Side-chain changes in a minibinder against a Xanthomonas DUF6566 domain-containing protein

The binder covers a patch of β-strands and adjoining loops on a DUF6566 domain-containing protein from Xanthomonas. This surface is largely polar and charged, with aromatic side chains among its arginines and glutamates. The binder, 72 residues long, meets it with its second and fourth helices.

Target sequence, which may be one domain of the protein: MSRQSRFETTTYCEHEIRVRVEQASPTAKWTPWVDVYADGGGTRLPRINDGTQTWDTYQDAIAQGFRAGRQLIDKQRQTVDA

Starting binder sequence: SLERKLRSLDDEGFMNVGMKQLRAFRRGKLSVARMEAFLRILKRVARGDDLRESFAEVLERHAEEHVRRNLQ

Co-folded model of the target and the binder:
């Protein structure tokens, strides 16, 4: 049984957010995985939390992945500025 | 060769090479013809791998959007 995987990327505050989403079977929910890169893609940021949530559509999983990526960047920027 | 290099990389490395090329393209450091040639190789290497195929499609979409918005 083939897995379905989708990829999306966007730029936010000079960071690159990469979201990968996977479903284990054609009827399974989608699990997002998020990586954030700084410095023109050269440095990956450590993940702060692991999410285990799943979503009904890959579109929703990607949207949640982007939201999580933006939150990580925002939190890092607050810490650096402090 | 580039094709051999791409086939030898794990997913993160494959994506890093692709994203570096897209950034170079967006900055005007890579011609349309060279970006198209790169995408052909990338798609060929990605064949049969759901994640890599999806990645290659997304890169192609971003490159096409760049042409439409900035090079016409």
């Amino acid at each position: 049984m083939s897995r379905q995987s989708r990829f999306e990327t966007t730029t936010y505050c000079e960071h690159e957010i990469r979201v990968r989403v996977e479903q284990a079977s054609p009827t399974a929910k989608w699990t997002p995985w998020v990586d954030v890169y700084a410095d023109g893609g050269g440095t990956r940021l450590p993940r702060i939390n692991d999410g285990t949530q799943t979503w009904d559509t890959y579109q929703d999983a990607i949207a949640q992945g982007f939201r999580a990526g933006r939150q990580l960047i925002d939190k890092q920027r607050q810490t650096v500025d402090a | 060769s580039l094709e051999r290099k791409l086939r030898s990389l794990d997913d993160e490395g494959f994506m890093n090479v692709g994203m570096k090329q897209l950034r170079a393209f967006r900055r005007g450091k890579l011609s349309v013809a060279r970006m198209e040639a790169f995408l052909r190789i990338l798609k060929r290497v990605a064949r049969g791998d759901d994640l890599r195929e999806s990645f290659a499609e997304v890169l192609e979409r971003h490159a096409e959007e760049h042409v439409r918005r900035n090079l016409q």

At the start, binder helix 2 faces target Glu16, Arg18, Tyr37 and Arg44, while helix 4 follows the target from Arg3 to Thr9. Both helices touch target Phe7. All structures and binding outcomes here are computational estimates, and none has been measured. Each candidate makes one change to the binder and is compared with the best design so far.

1. E12S is predicted to diminish binding greatly. Binder Glu12, in helix 2, forms a hydrogen bond with target Tyr37 and a salt bridge with target Arg44, whereas serine keeps no consistent contact. Losing an acidic group beside this arginine-rich surface probably explains the result, and the starting design is retained.

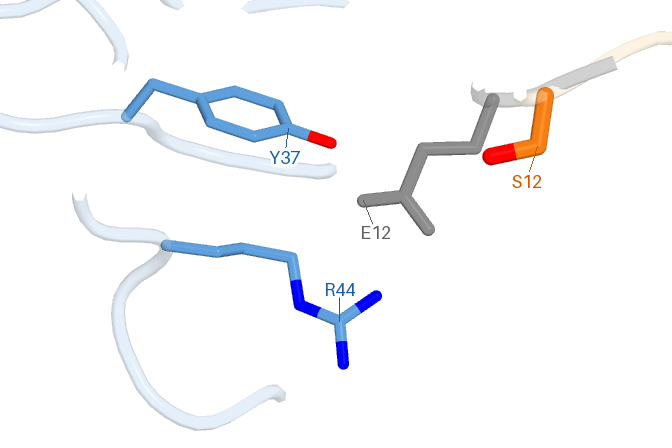
The E12S change near target Tyr37 and Arg44, with the old side chain in gray, the new one in orange and target residues in blue. Throughout, dashed lines are the polar contacts of just the one model drawn; the discussion ignores those that don't recur across predictions.

2. With R23E, predicted binding falls sharply. Binder Arg23, in helix 2, forms a salt bridge with target Glu16 and lies against target Gly40, hydrogen bonding to its backbone, although it is also near the like-charged target Arg18. The glutamate variant cannot be placed reliably on the target, so its contacts are unknown. Repulsion from Glu16 is a plausible cause, and Arg23 stays.

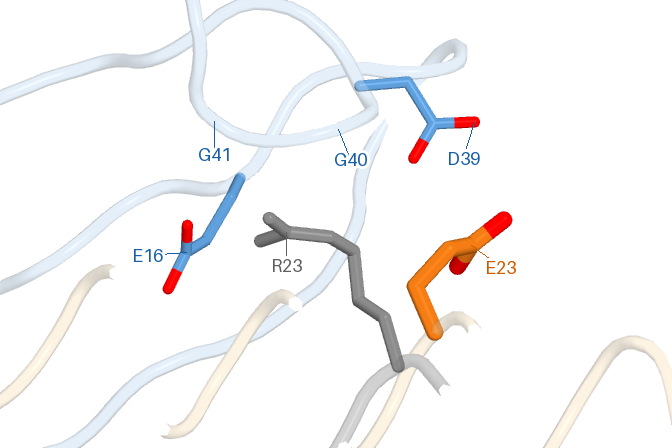
The R23E change with target Glu16, Asp39, Gly40 and Gly41.

3. F55V is predicted to boost binding. Both phenylalanine and valine at this helix 4 position rest against target Phe7, and with valine, binder His62 gains a hydrogen bond to the backbone of target Thr9. The smaller side chain may let the helix settle more favorably along the strand while preserving the nonpolar contact. This candidate becomes the best design so far.

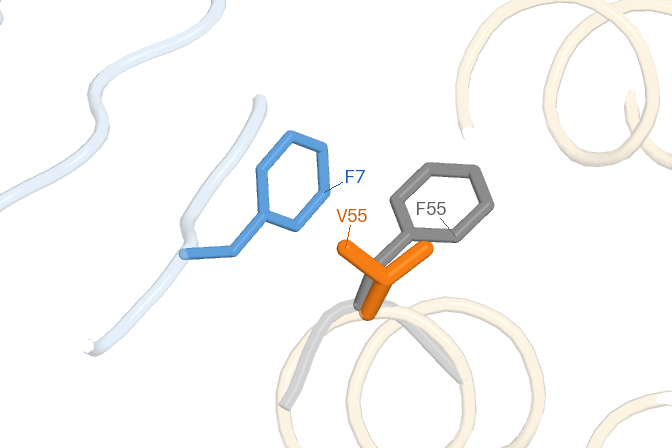
The F55V change beside target Phe7.

4. R26L diminishes predicted binding. Binder Arg26, in helix 2, only grazes target Thr11, and leucine has no persistent partner on the target. So marginal a contact does not readily explain the loss. The change is not kept.

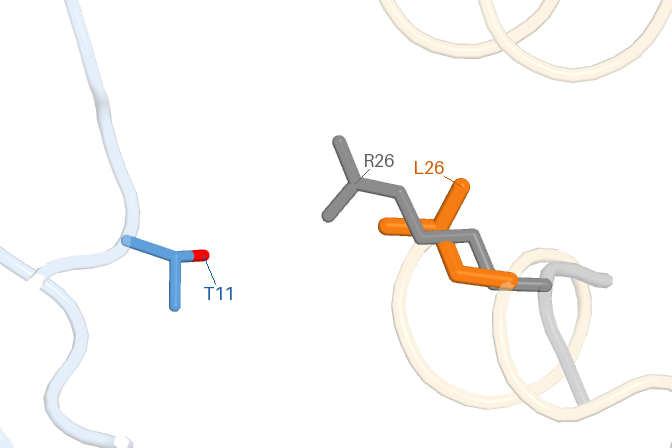
The R26L change near target Thr11.

5. For M19I, the prediction is diminished binding. Binder Met19, in helix 2, lies across target Thr9, Glu16 and Arg18. Isoleucine keeps the latter two but misses Thr9, and binder Arg23 is no longer close to Arg18. Any relief of that repulsion appears insufficient, perhaps because the shorter, branched side chain cannot span the patch as flexible methionine does. Met19 is retained.

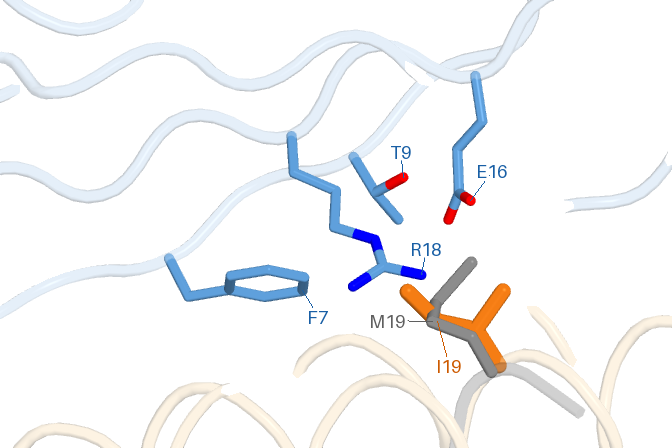
The M19I change with target Phe7, Thr9, Glu16 and Arg18.

6. N16F is expected to diminish binding substantially. Binder Asn16, in helix 2, hydrogen bonds to target Arg18, while phenylalanine merely brushes Arg18 and target Gly41. A contact gained between binder Asp50 and target Arg3 does not compensate. The ring seems to give up a polar interaction without finding a snug surface in return, and the change is dropped.

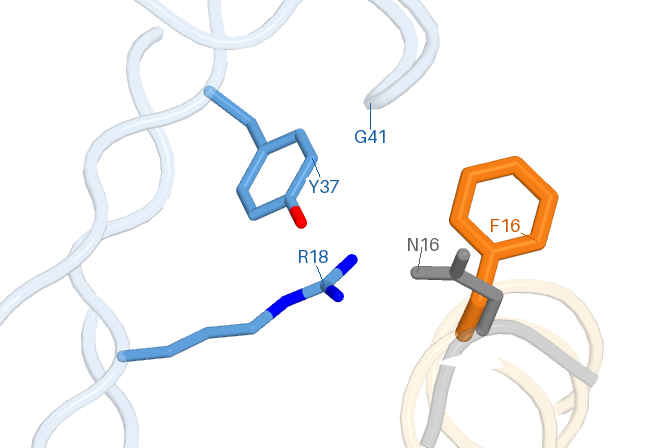
The N16F change with target Arg18, Tyr37 and Gly41.

7. V58F brings a large predicted loss of binding. In helix 4, binder Val58 touches target Phe7, and phenylalanine extends that contact to Glu8 and Thr9. However, binder Ser54 loses its hydrogen bond to the Phe7 backbone, binder Leu51 leaves target Ser5, and binder Met19 leaves target Glu16. The ring probably wedges the partners apart, gaining local contact at the expense of the wider fit. It is not carried forward.

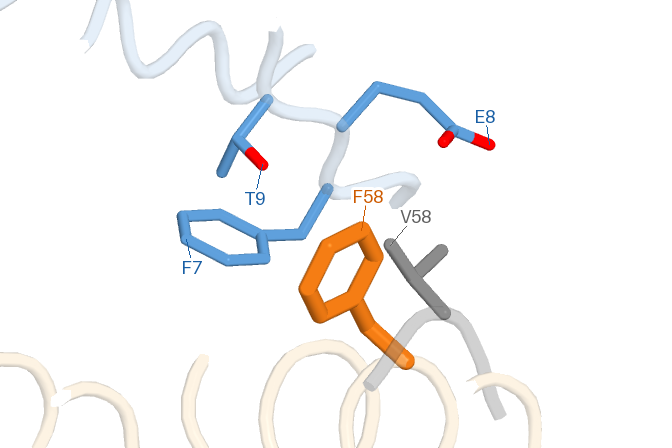
The V58F change with target Phe7, Glu8 and Thr9.

8. V55M is predicted to diminish binding. Methionine still touches target Phe7, and binder Glu12, Met15 and Leu51 gain close contacts with target Tyr37, Arg18 and Phe7, respectively. Against this, binder Met19 loses target Thr9 and Arg18, and the hydrogen bond from binder His62 to the Thr9 backbone disappears. That bond is also absent with phenylalanine at position 55, suggesting that compact valine seats the helix better than either larger residue. Val55 stays.

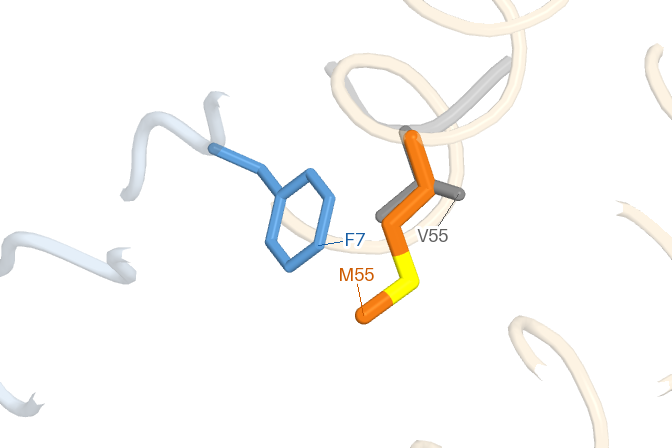
The V55M change beside target Phe7.

9. V58T boosts predicted binding. Threonine keeps valine's contact with target Phe7, adds a hydrogen bond to the Phe7 backbone and also touches target Glu8. The two side chains have nearly the same size and shape, so the hydroxyl likely satisfies a backbone group without the crowding inferred for phenylalanine. The best design so far now carries F55V/V58T.

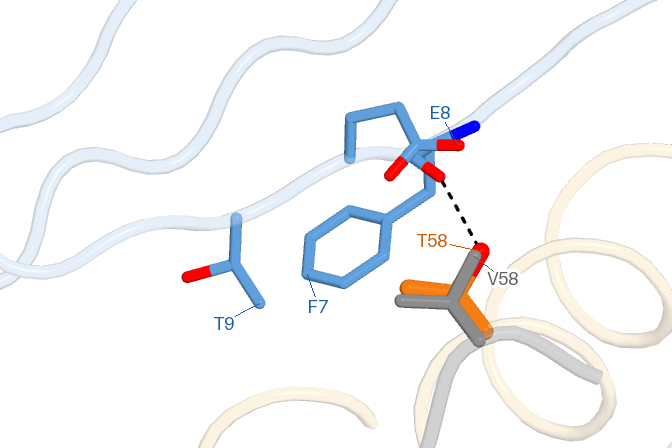
The V58T change with target Phe7, Glu8 and Thr9.

10. With R23K, binding is predicted to diminish. Lysine remains near the like-charged target Arg18 but loses arginine's salt bridge to target Glu16, along with its hydrogen bond and close contact at target Gly40. Positive charge alone thus seems inadequate, and the reach and multiple hydrogen bond donors of arginine probably matter. Binder Arg23 is kept.

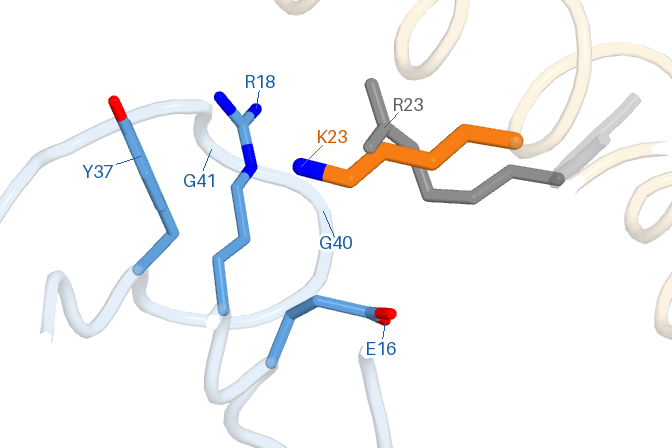
The R23K change with target Glu16, Arg18, Tyr37, Gly40 and Gly41.

11. E12D leaves predicted binding essentially unchanged. The shorter aspartate gives up target Tyr37 and Arg44 but forms a salt bridge with target Arg20. Taken with the serine result, this suggests that the position needs an acid, which can pair with either arginine. With no clear advantage to aspartate, binder Glu12 remains.

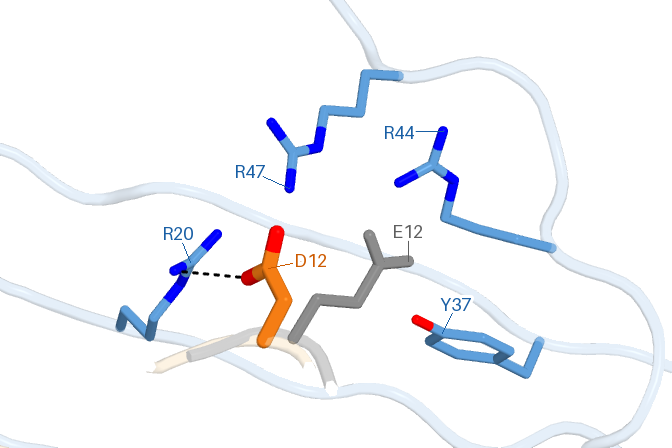
The E12D change with target Arg20, Tyr37, Arg44 and Arg47.

12. H62R is expected to diminish binding. Binder His62, in helix 4, both rests against target Thr9 and hydrogen bonds to its backbone. Arginine preserves only the hydrogen bond, which suggests that the close fit of the histidine ring contributes in its own right. The change is set aside.

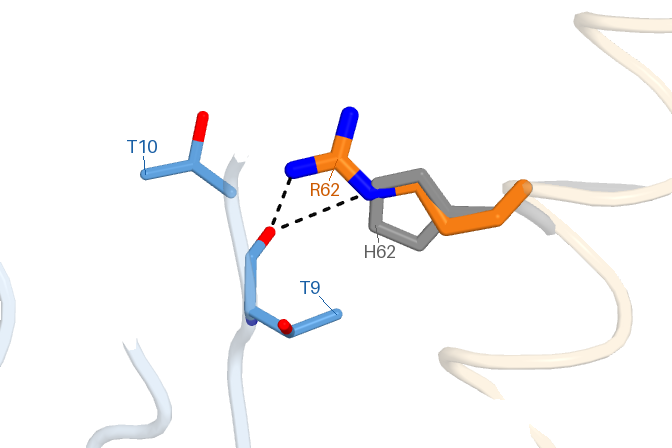
The H62R change with target Thr9 and Thr10.

13. L51R greatly diminishes predicted binding. Binder Leu51, in helix 4, sits against target Ser5 and Arg20. Arginine instead contacts target Glu22 and forms a salt bridge with it, but brings positive charge close to Arg20. Binder Met15 also loses Arg20, while binder Met19 gains target Phe7. The new ion pair apparently cannot offset the lost nonpolar fit and the added repulsion, so Leu51 stays.

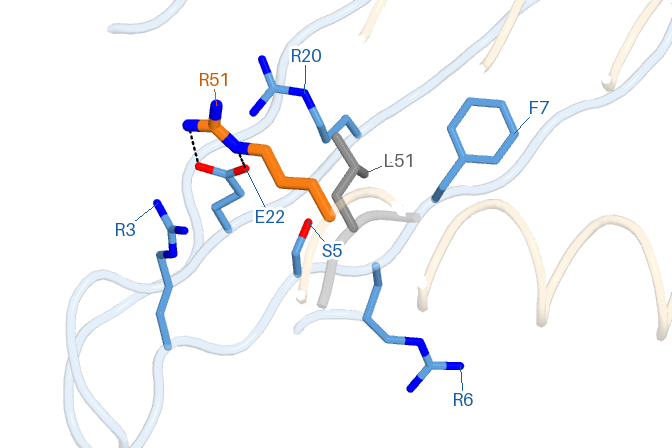
The L51R change with target Arg3, Ser5, Arg6, Phe7, Arg20 and Glu22.

14. For M19K, a steep decline in binding is predicted. Methionine spans target Thr9, Glu16 and Arg18, but the lysine variant yields no trustworthy bound arrangement from which to read contacts. Although lysine is similarly long and flexible, its charge may be poorly tolerated in a packed position beside Arg18. Binder Met19 is again retained.

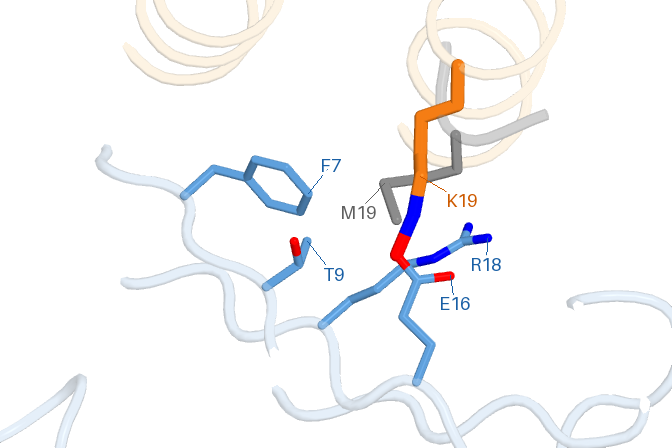
The M19K change with target Phe7, Thr9, Glu16 and Arg18.

15. S54V is predicted to diminish binding severely. Binder Ser54, in helix 4, touches target Arg6 and hydrogen bonds to the backbone of target Phe7. Valine contacts target Arg3, Ser5 and Arg6 but cannot make that bond, and binder Met15 loses target Arg20. As at position 58, a small hydroxyl-bearing residue appears to suit the strand backbone better than valine. The change is discarded.

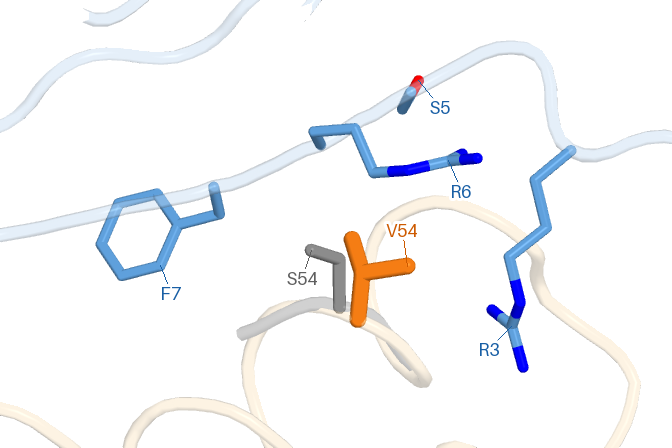
The S54V change with target Arg3, Ser5, Arg6 and Phe7.

16. E36R makes no appreciable difference to predicted binding. Neither glutamate nor arginine at this position in binder helix 3 makes a lasting contact with the target, which probably explains why reversing the charge is tolerated. The best design so far keeps Glu36.

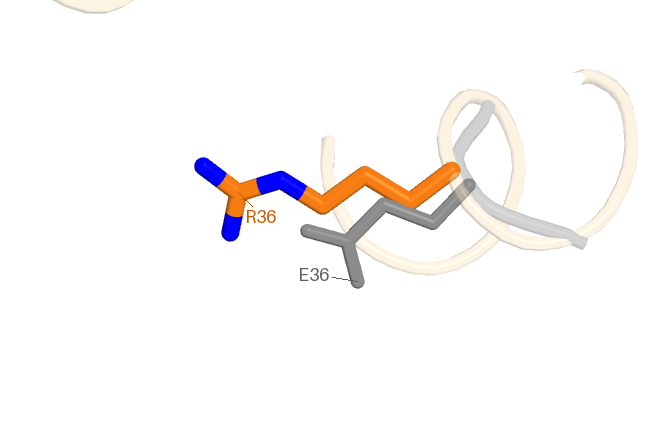
The E36R change, with no target residue close enough to be drawn.

17. With L51Q, predicted binding drops steeply. Glutamine only skims target Ser5, Arg20 and Glu22, where leucine fits closely against the first two, and binder Met15 again loses Arg20. Because neutral glutamine also fares badly, repulsion is unlikely to be the whole explanation for the arginine result. The shared problem is probably the loss of leucine's nonpolar packing, and Leu51 is kept.

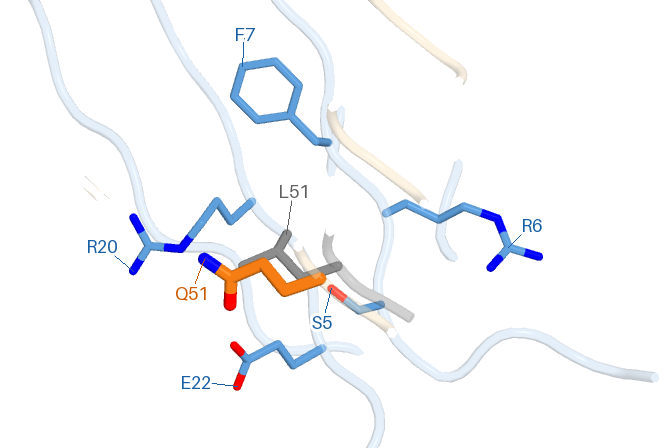
The L51Q change with target Ser5, Arg6, Phe7, Arg20 and Glu22.

The best design overall carries F55V/V58T. It is predicted to bind better than the starting design, and its interface is modelled with confidence.

Final binder sequence: SLERKLRSLDDEGFMNVGMKQLRAFRRGKLSVARMEAFLRILKRVARGDDLRESVAETLERHAEEHVRRNLQ

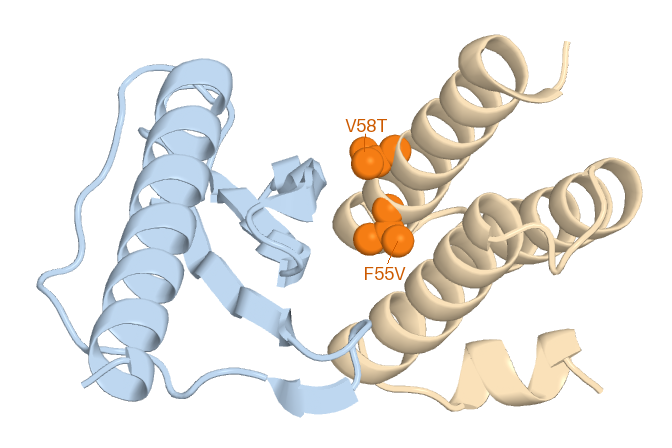
The whole final complex, with the target in pale blue, the binder in pale orange and the side chains that differ from the start as orange spheres.

Along the target strand from Ser5 to Thr9, the predictions favor a close-fitting helix that hydrogen bonds to the backbone. Small hydroxyl-bearing residues suit binder positions 54 and 58, serine and threonine respectively, and both bond to the backbone of target Phe7. Compact valine at 55 covers Phe7, and histidine at 62 provides both packing and a backbone bond at Thr9. Leucine at 51 is preferred against target Ser5 and Arg20. Binder Met15, against target Phe7 and Arg20, and binder Arg61, paired with target Glu8, also belong to the interface, though neither is varied here.

In helix 2, the predictions favor an acid at 12 facing target Arg44 or Arg20, asparagine at 16 to hydrogen bond with target Arg18, and long, uncharged methionine at 19. Arginine is preferred at 23, where it engages target Glu16 and Gly40, and it also outperforms leucine at 26 for unclear reasons. The predictions argue against bulky side chains at 55 and 58, polar or charged replacements for the nonpolar residues at 19 and 51, and exchanging the hydrogen bonds at 16 and 54 for nonpolar contact.